# A nanobody against biotin carboxyl carrier protein

The surface this nanobody covers on the biotin carboxyl carrier protein of acetyl-CoA carboxylase, from Eubacteriales, is made of strands and neighbouring loops, where hydrophobic side chains lie among glutamates. All structures and binding effects described here are computed, and none has been measured.

Target sequence: MEFDKIVKLIHAVGESGLSEFSFEEGALKISMRGGEKQGKTVEFLPKAVEIKEEIKEKTAVITGKTVKSPLVGTFYAAPSPEAETFVKKGDTVKKGQVLGIVEAMKLMNEIESEYDGVVEDILIGNEDTVEYGQPLFVIA

Starting nanobody: QVQLVESGGGLVQAGGSLRLSCAASGFTVSHAMPAWYRQAPGKEREWVAAITGRSGVTKYADSVKGRFTISRDNAKNTVYLQMNSLKPEDTAVYYCYVLGGGDYWGQGTQVTVSA

Folding the sequences together gives this model.
């Protein structure tokens, strides 16, 4: 099935006011549930704001720019098990400097600093699993 | 299939030099982390040097810093170890090693440094 036709179907279902839609043709099966619109969020807004502000406060307390994982994989802090780590907390780094490696699908992805600065914190351990967008380093 | 083939070993007098090569197949060195290890008779295998395939960041064991240089040629899919100012204590079997996707070892090449 062509992607353009799928997008058109999604729009048509969304505009129809249906909360659920199912379609089956041959081996192709498409099921959709429309999201219920939650127009009343006042009681949830204080909790969501509290959680968001708490997250912001902790992020702001970590005073710096983060380097995040570009993909899901396994993190390595050194180029070999016995080697010194690429960086340590307190090291001065330059933009483009390798900070670590994320292995995905048997490929080693070198994670470079996006900033000049000092490694304020290292948020991940050697051989830990990481997720897309997960903060790995704080550069101050 | 991943294959690592070391070459360049041999007998050399103290103070001499050798260049080891590790030809890789079944994976791309630029997306790997190659390293060299060595094992002297009666001793455990020890790490010597490592390099990141893409950026070429190098690390060395203290016992070889300033004397050995690891490098790679991504066009030839090959890793090198240039060994200068060799000492009798550098006598060992040298192994090529690649971290990533299953930890691959070469079969080793003998280096013997005579006094």
């Amino acid at each position: 099935m062509e992607f353009d036709k799928i997008v058109k179907l999604i729009h048509a279902v969304g505009e129809s006011g249906l909360s659920e839609f199912s379609f089956e043709e041959g081996a192709l099966k498409i099921s959709m549930r429309g999201g219920e619109k939650q127009g009343k969020t006042v009681e949830f807004l204080p909790k969501a704001v509290e959680i968001k502000e708490e997250i912001k406060e902790k992020t702001a307390v970590i005073t710096g720019k983060t380097v995040k994982s570009p993909l899901v994989g396994t993190f390595y802090a050194a180029p070999s098990p016995e080697a010194e780590t690429f960086v340590k907390k307190g090291d001065t780094v330059k933009k483009g400097q390798v900070l670590g490696i994320v292995e995905a699908m048997k490929l080693m992805n070198e994670i470079e600093s996006e900033y000049d600065g000092v490694v304020e914190d290292i948020l991940i351990g050697n051989e830990d699993t990481v997720e897309y967008g997960q903060p790995l380093f704080v550069i101050a | 299939q991943v294959q690592l083939v070391e070459s360049g070993g041999g007998l050399v007098q103290a103070g001499g030099s050798l260049r080891l090569s590790c030809a890789a197949s079944g994976f791309t060195v630029s997306h790997a982390m190659p390293a060299w290890y060595r094992q002297a008779p009666g001793k455990e295998r020890e790490w010597v040097a490592a390099i990141t395939g893409r950026s070429g960041v190098t690390k060395y064991a203290d016992s070889v810093k300033g004397r050995f240089t690891i490098s790679r040629d991504n066009a030839k899919n090959t890793v090198y170890l240039q060994m200068n100012s060799l000492k009798p204590e550098d006598t060992a079997v040298y192994y090529c090693y690649v971290l990533g996707g299953g930890d691959y070892w070469g079969q080793g090449t003998q280096v013997t440094v005579s006094a």

Numbering runs sequentially along each chain, without an antibody scheme. The nanobody's binding loops, CDR1 to CDR3, and part of its framework meet target residues that include Met108 and Glu110 in the strands and Pro79 and Phe86 in the loops. Each design is made from the best one so far, called the parent, and compared with it.

## 1. Ala32Ser

Ala32 in CDR1 only grazes the target's Met108. Serine is predicted to be tolerated, ranking about the same, and the parent stays. It makes the same marginal contact, while binder Gly53 gains a backbone hydrogen bond to target Glu110 with no evident benefit.

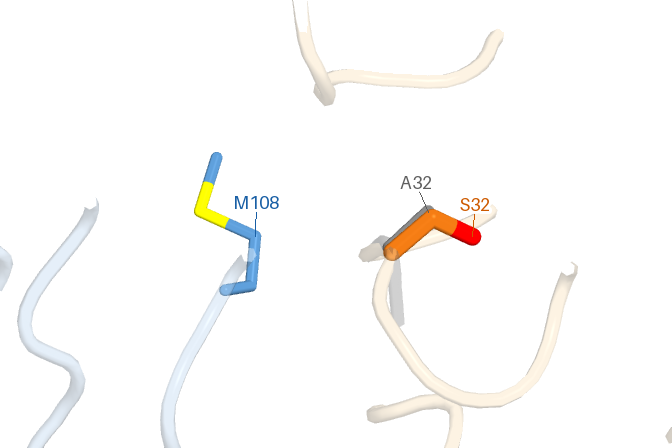
Ala32Ser beside Met108, with the old side chain gray, the new one orange and target residues blue. Each close-up shows one of several predicted models, with close polar atoms joined by dashes; a bond that most other predictions lack is treated as absent in the text.

## 2. Ala32Gly

This mutation removes the methyl group of the same alanine near target Met108. The design is a poorer predicted binder. Glycine still brushes Met108, but binder Tyr37 stops packing against target Glu82. Added backbone flexibility may be the cause.

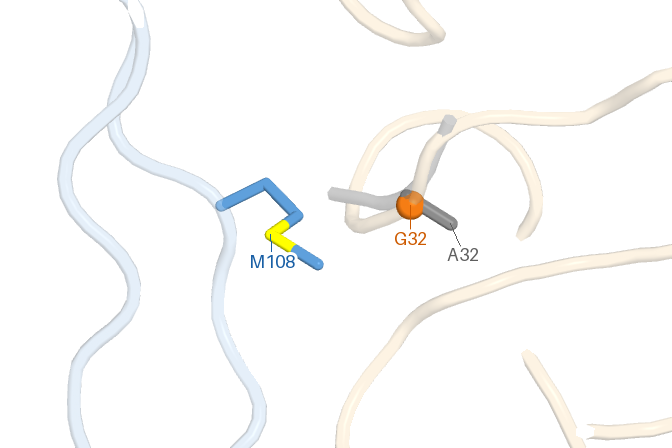
Ala32Gly beside the target's Met108.

## 3. Arg54Glu and Ser55Gly

Both original CDR2 residues hydrogen-bond to target Glu110, and Arg54 forms a salt bridge with target Glu112. With the pair replaced, the modelled interaction gets far weaker, and no reliable bound arrangement emerges. Charge repulsion and loss of the serine hydroxyl are plausible causes, but their effects cannot be separated.

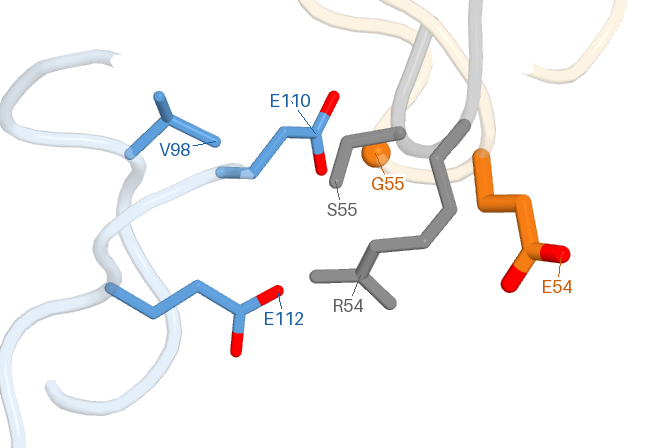
Arg54Glu and Ser55Gly with the target's Val98, Glu110 and Glu112.

## 4. Tyr104Trp

Tyr104 in CDR3 makes glancing contact with target Lys106. Predicted binding is essentially unchanged with tryptophan, so tyrosine stays. The larger ring finds no lasting contact, suggesting a peripheral position, although binder Gly53 again gains its backbone bond to target Glu110.

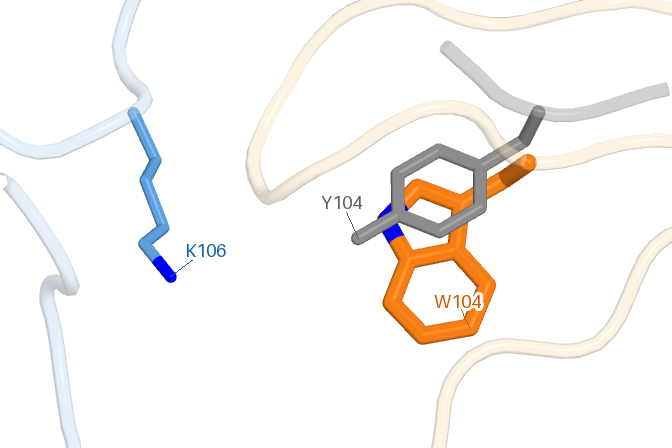
Tyr104Trp near the target's Lys106.

## 5. Tyr97Asp and Leu99Val

In CDR3, Tyr97 has no consistent target contact, while Leu99 rests on target Met108. The double mutant ranks far lower and cannot be placed on the target with confidence. Valine may be too short to cover Met108, or losing the aromatic ring may unsettle the loop's base.

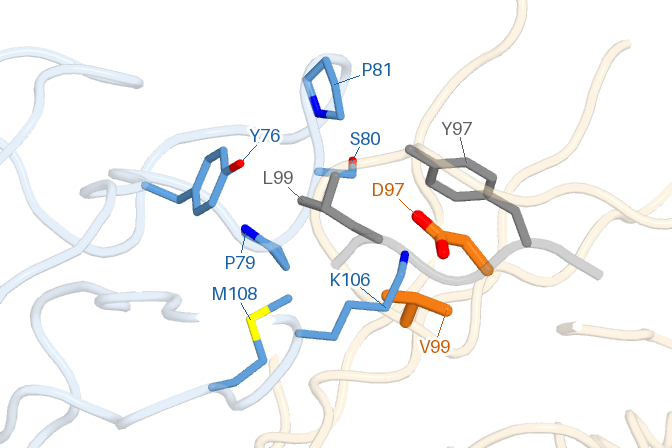
Tyr97Asp and Leu99Val with target residues including Pro79, Lys106 and Met108.

## 6. Ala32Phe

An aromatic side chain replaces the small one at the edge of target Met108. This design is predicted to bind worse. Phe32 only skims target Lys106 and Met108, though binder Met33 gains packing against target Glu110. The ring apparently adds bulk without finding a pocket.

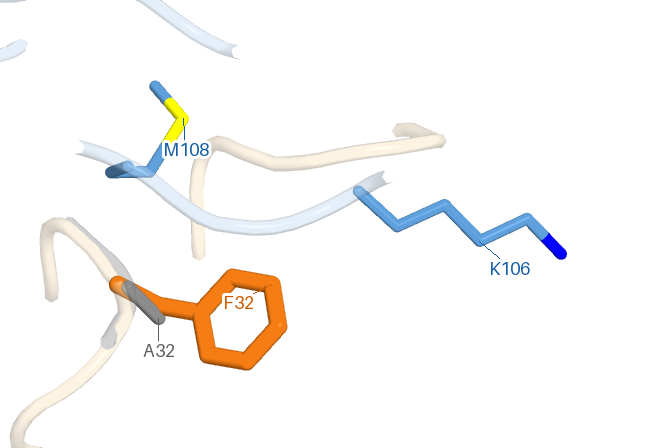
Ala32Phe with the target's Lys106 and Met108.

## 7. Lys59Arg

Lys59 in CDR2 lies against target Pro79 and Ala83. Arginine is predicted to bind better, and this design becomes the parent.

Arg59 keeps that packing, extends it to target Glu84, and hydrogen-bonds to the target backbone at Glu84, Thr85 and Phe86. Its broad guanidinium group can reach several backbone carbonyls at once, which probably outweighs the loss of binder Gly101's backbone bond to target Glu103.

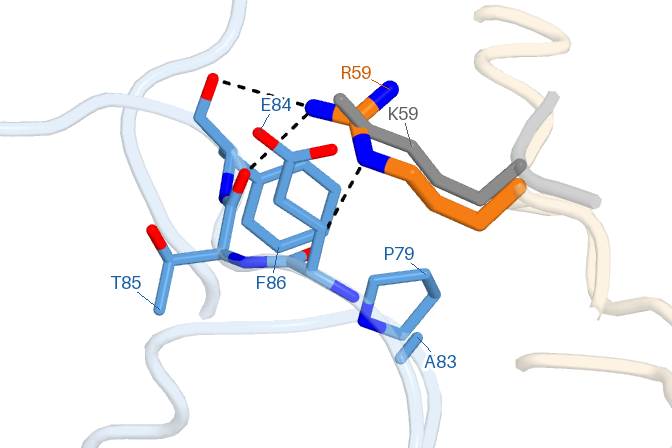
Lys59Arg with the target's Pro79, Ala83, Glu84, Thr85 and Phe86.

## 8. Arg54Pro and Leu99Met

In the new parent, Arg54 packs against target Glu110 and bonds to it through the backbone, while Leu99 covers target Met108. Together the mutations rank lower. Pro54 keeps the packing but loses the hydrogen bond, as expected of a residue with no backbone NH. Met99 only brushes target Pro79 and Met108, so either change could contribute.

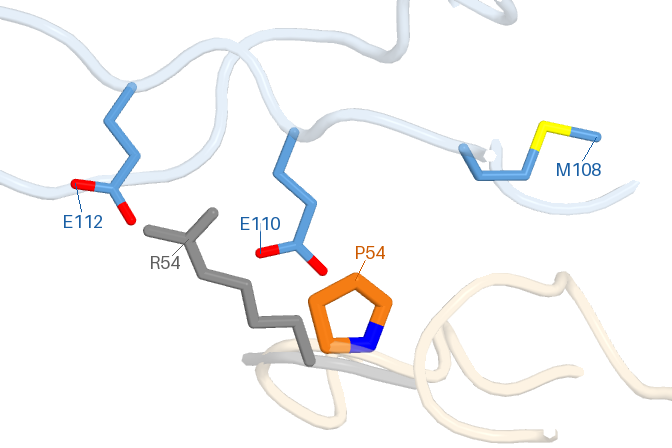
Arg54Pro with the target's Met108, Glu110 and Glu112.

## 9. Gly100Asp

Gly100 in CDR3 sits just within reach of target Lys106 and Met108. Aspartate is predicted to be severely damaging, leaving no dependable model of the complex. Such light contacts do not explain the loss; perhaps the loop needs glycine's small size or backbone freedom.

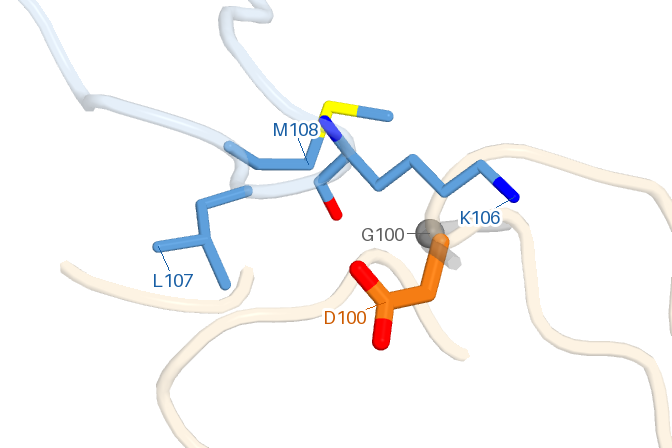
Gly100Asp laid onto the parent's pose, with the target's Lys106, Leu107 and Met108.

## 10. Thr52Val

Thr52 in CDR2 packs against target Phe86 and hydrogen-bonds to target Glu110. The valine design is a much poorer predicted binder. Valine touches both residues, but the hydrogen bond is gone, as is binder Arg54's backbone bond to Glu110. Because valine is nearly threonine's shape, the hydroxyl is probably what organizes CDR2 around this carboxylate.

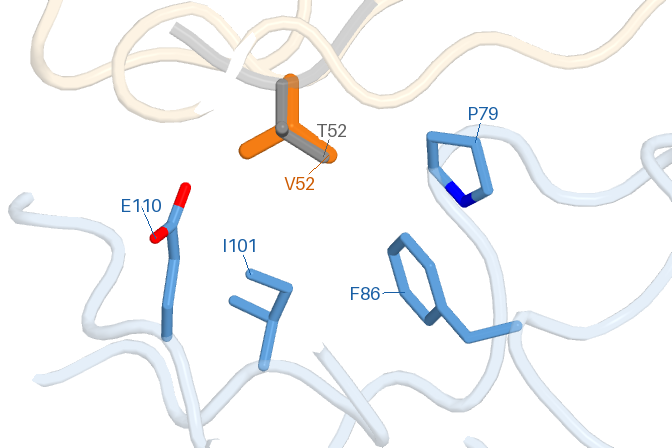
Thr52Val with the target's Pro79, Phe86, Ile101 and Glu110.

## 11. Thr52Pro

Proline now replaces the threonine that contacts target Phe86 and Glu110. The modelled interaction gets far weaker, with no trustworthy binding geometry. Proline also lacks the hydroxyl and may distort the backbone as well.

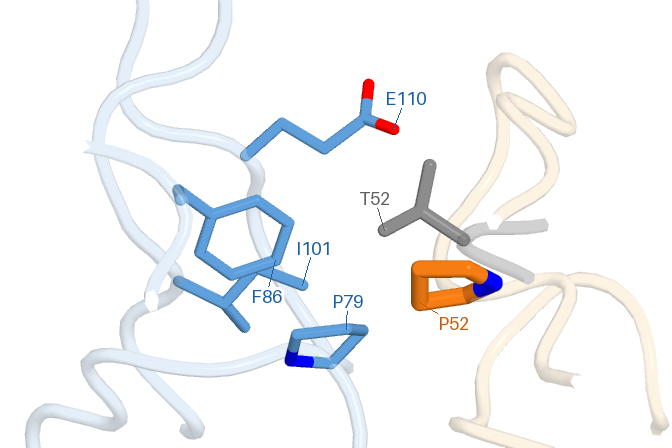
Thr52Pro with the target's Pro79, Phe86, Ile101 and Glu110.

## 12. Met33Val

Met33 in CDR1 lies against target Tyr76, Pro79, Ile101 and Met108. Valine is predicted to be advantageous and is carried forward with Arg59.

Val33 packs only against Pro79 and Met108, but other contacts appear. Binder Thr52 now packs against target Glu110, and binder Gly53 and Gly101 make backbone hydrogen bonds to target Glu110 and Glu103, respectively. A shorter side chain may let the neighbouring loops settle closer.

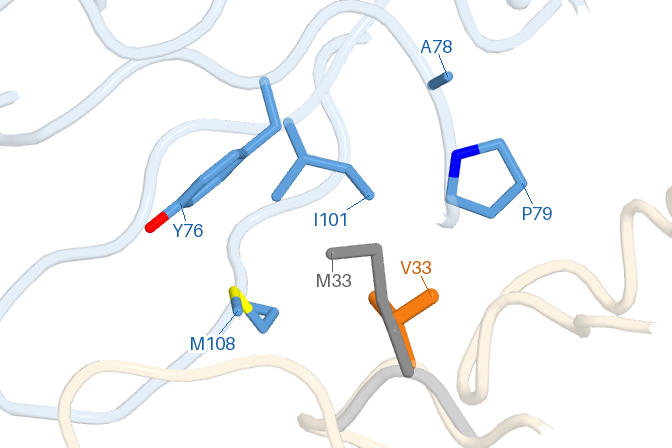
Met33Val with the target's Tyr76, Ala78, Pro79, Ile101 and Met108.

## 13. Ser55Asn and Leu99Met

Ser55 bonds to target Glu110 through its backbone and side chain, and Leu99 rests on target Met108. This design ranks higher, so both mutations enter the parent.

Asn55 keeps the bonds to Glu110, adds a hydrogen bond to target Glu112 and packs against target Val98. Met99 covers Met108 as leucine did. The added contacts suggest a benefit from the amide's longer reach, but neither mutation is tested alone, so the gain belongs to the pair.

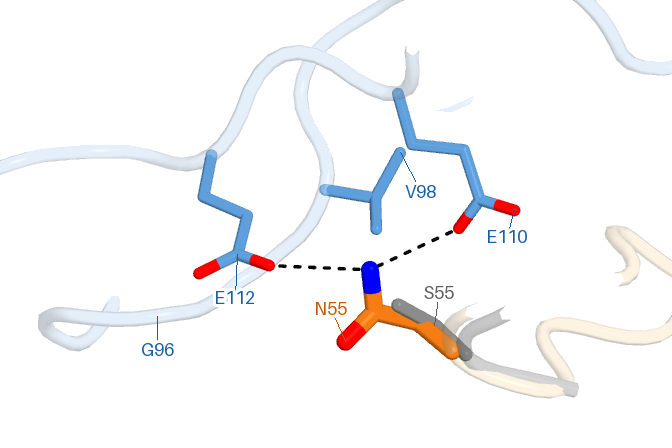
Ser55Asn with the target's Gly96, Val98, Glu110 and Glu112.

## 14. Gly101Pro

In this parent, Gly101 of CDR3 has no persistent contact with the target. The proline design is predicted to bind far worse, and its placement is uncertain. Lost contacts cannot account for this, but proline may forbid a backbone shape the loop needs.

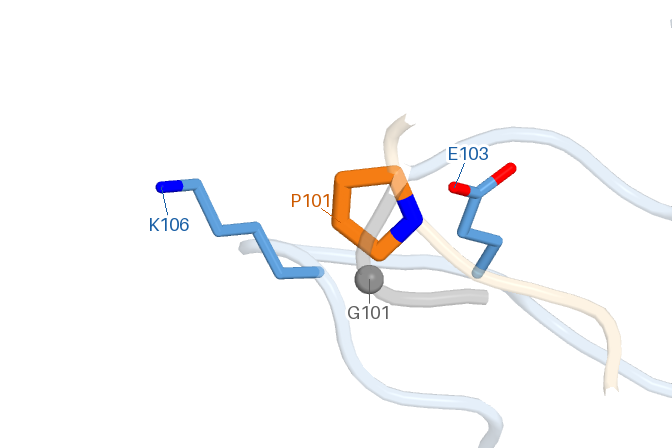
Gly101Pro near the target's Glu103 and Lys106.

## 15. Ala32Trp and Arg59Ala

Ala32 grazes target Met108, while Arg59 lies on target Pro79 and Ala83 and bonds to the backbone from Glu84 to Phe86. The combination is predicted to be highly damaging and yields no convincing complex. Alanine cannot make arginine's side-chain bonds, and bulk at position 32 ranked lower before, so both may contribute.

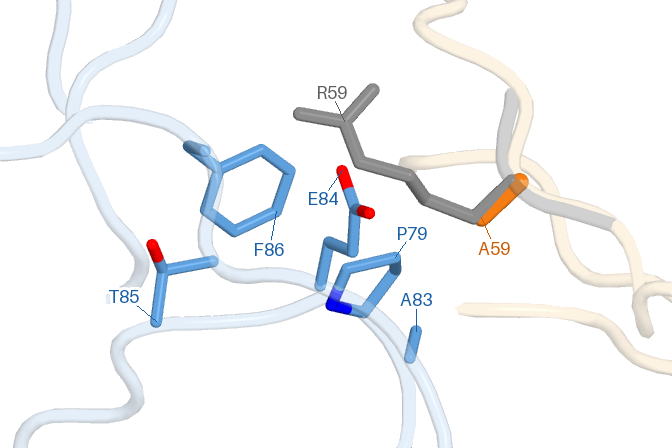
Arg59Ala laid onto the parent's pose, with the target's Pro79 and Ala83 to Phe86.

## 16. Asp103His

Asp103 in CDR3 makes no stable contact with the target. Histidine ranks far lower, with no well-defined bound position. The contacts offer no explanation, though an effect on the loop's own structure is possible.

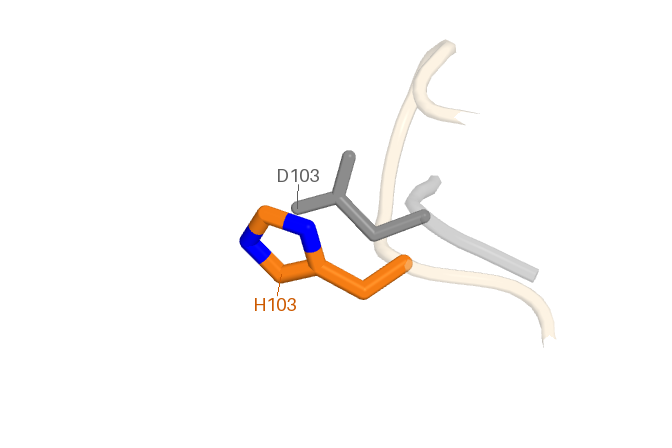
Asp103His laid onto the parent's pose, with no target residue close enough to draw.

## What this target wants from a binder

Design 13 is the best overall and a far better predicted binder than the start, with a confidently modelled interface. It carries Met33Val, Ser55Asn, Lys59Arg and Leu99Met.

Its sequence: QVQLVESGGGLVQAGGSLRLSCAASGFTVSHAVPAWYRQAPGKEREWVAAITGRNGVTRYADSVKGRFTISRDNAKNTVYLQMNSLKPEDTAVYYCYVMGGGDYWGQGTQVTVSA

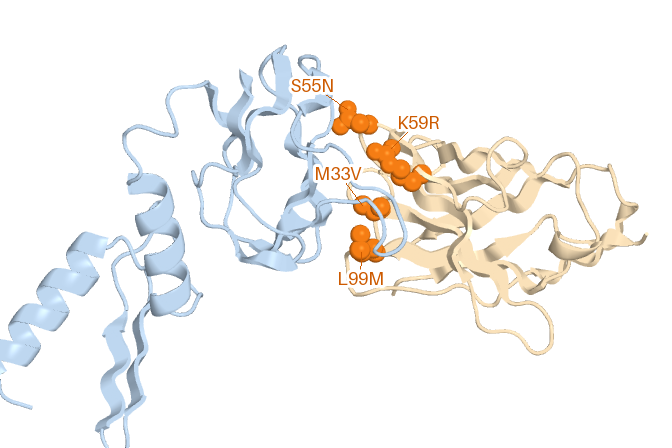
The whole final complex, with the target pale blue, the binder pale orange and side chains that differ from the start as orange spheres.

The predictions favor a CDR2 that surrounds target Glu110 with hydrogen-bond donors: the Thr52 hydroxyl, the backbone of positions 53 to 55, and Asn55, which also reaches target Glu112. At binder position 59 they favor arginine, which bonds to the target's loop backbone.

Over target Pro79 and Met108, they favor compact hydrophobic packing from binder Val33, with methionine or leucine at position 99 also covering Met108. Binder His31 pairs backbones with Met108, while binder Tyr37, Trp47, Ala50 and Val57 rest on the target's loops; alternatives at these positions are untested.

The predictions argue against removing the hydroxyl at binder position 52 and against glycine or a large ring at 32, where alanine or serine fits. Glutamate or proline at 54 is suspect, as is Tyr97Asp with Leu99Val, though these appear only in double mutants. In CDR3, the predictions favor keeping Gly100, Gly101 and Asp103, even though these residues have little direct contact with the target.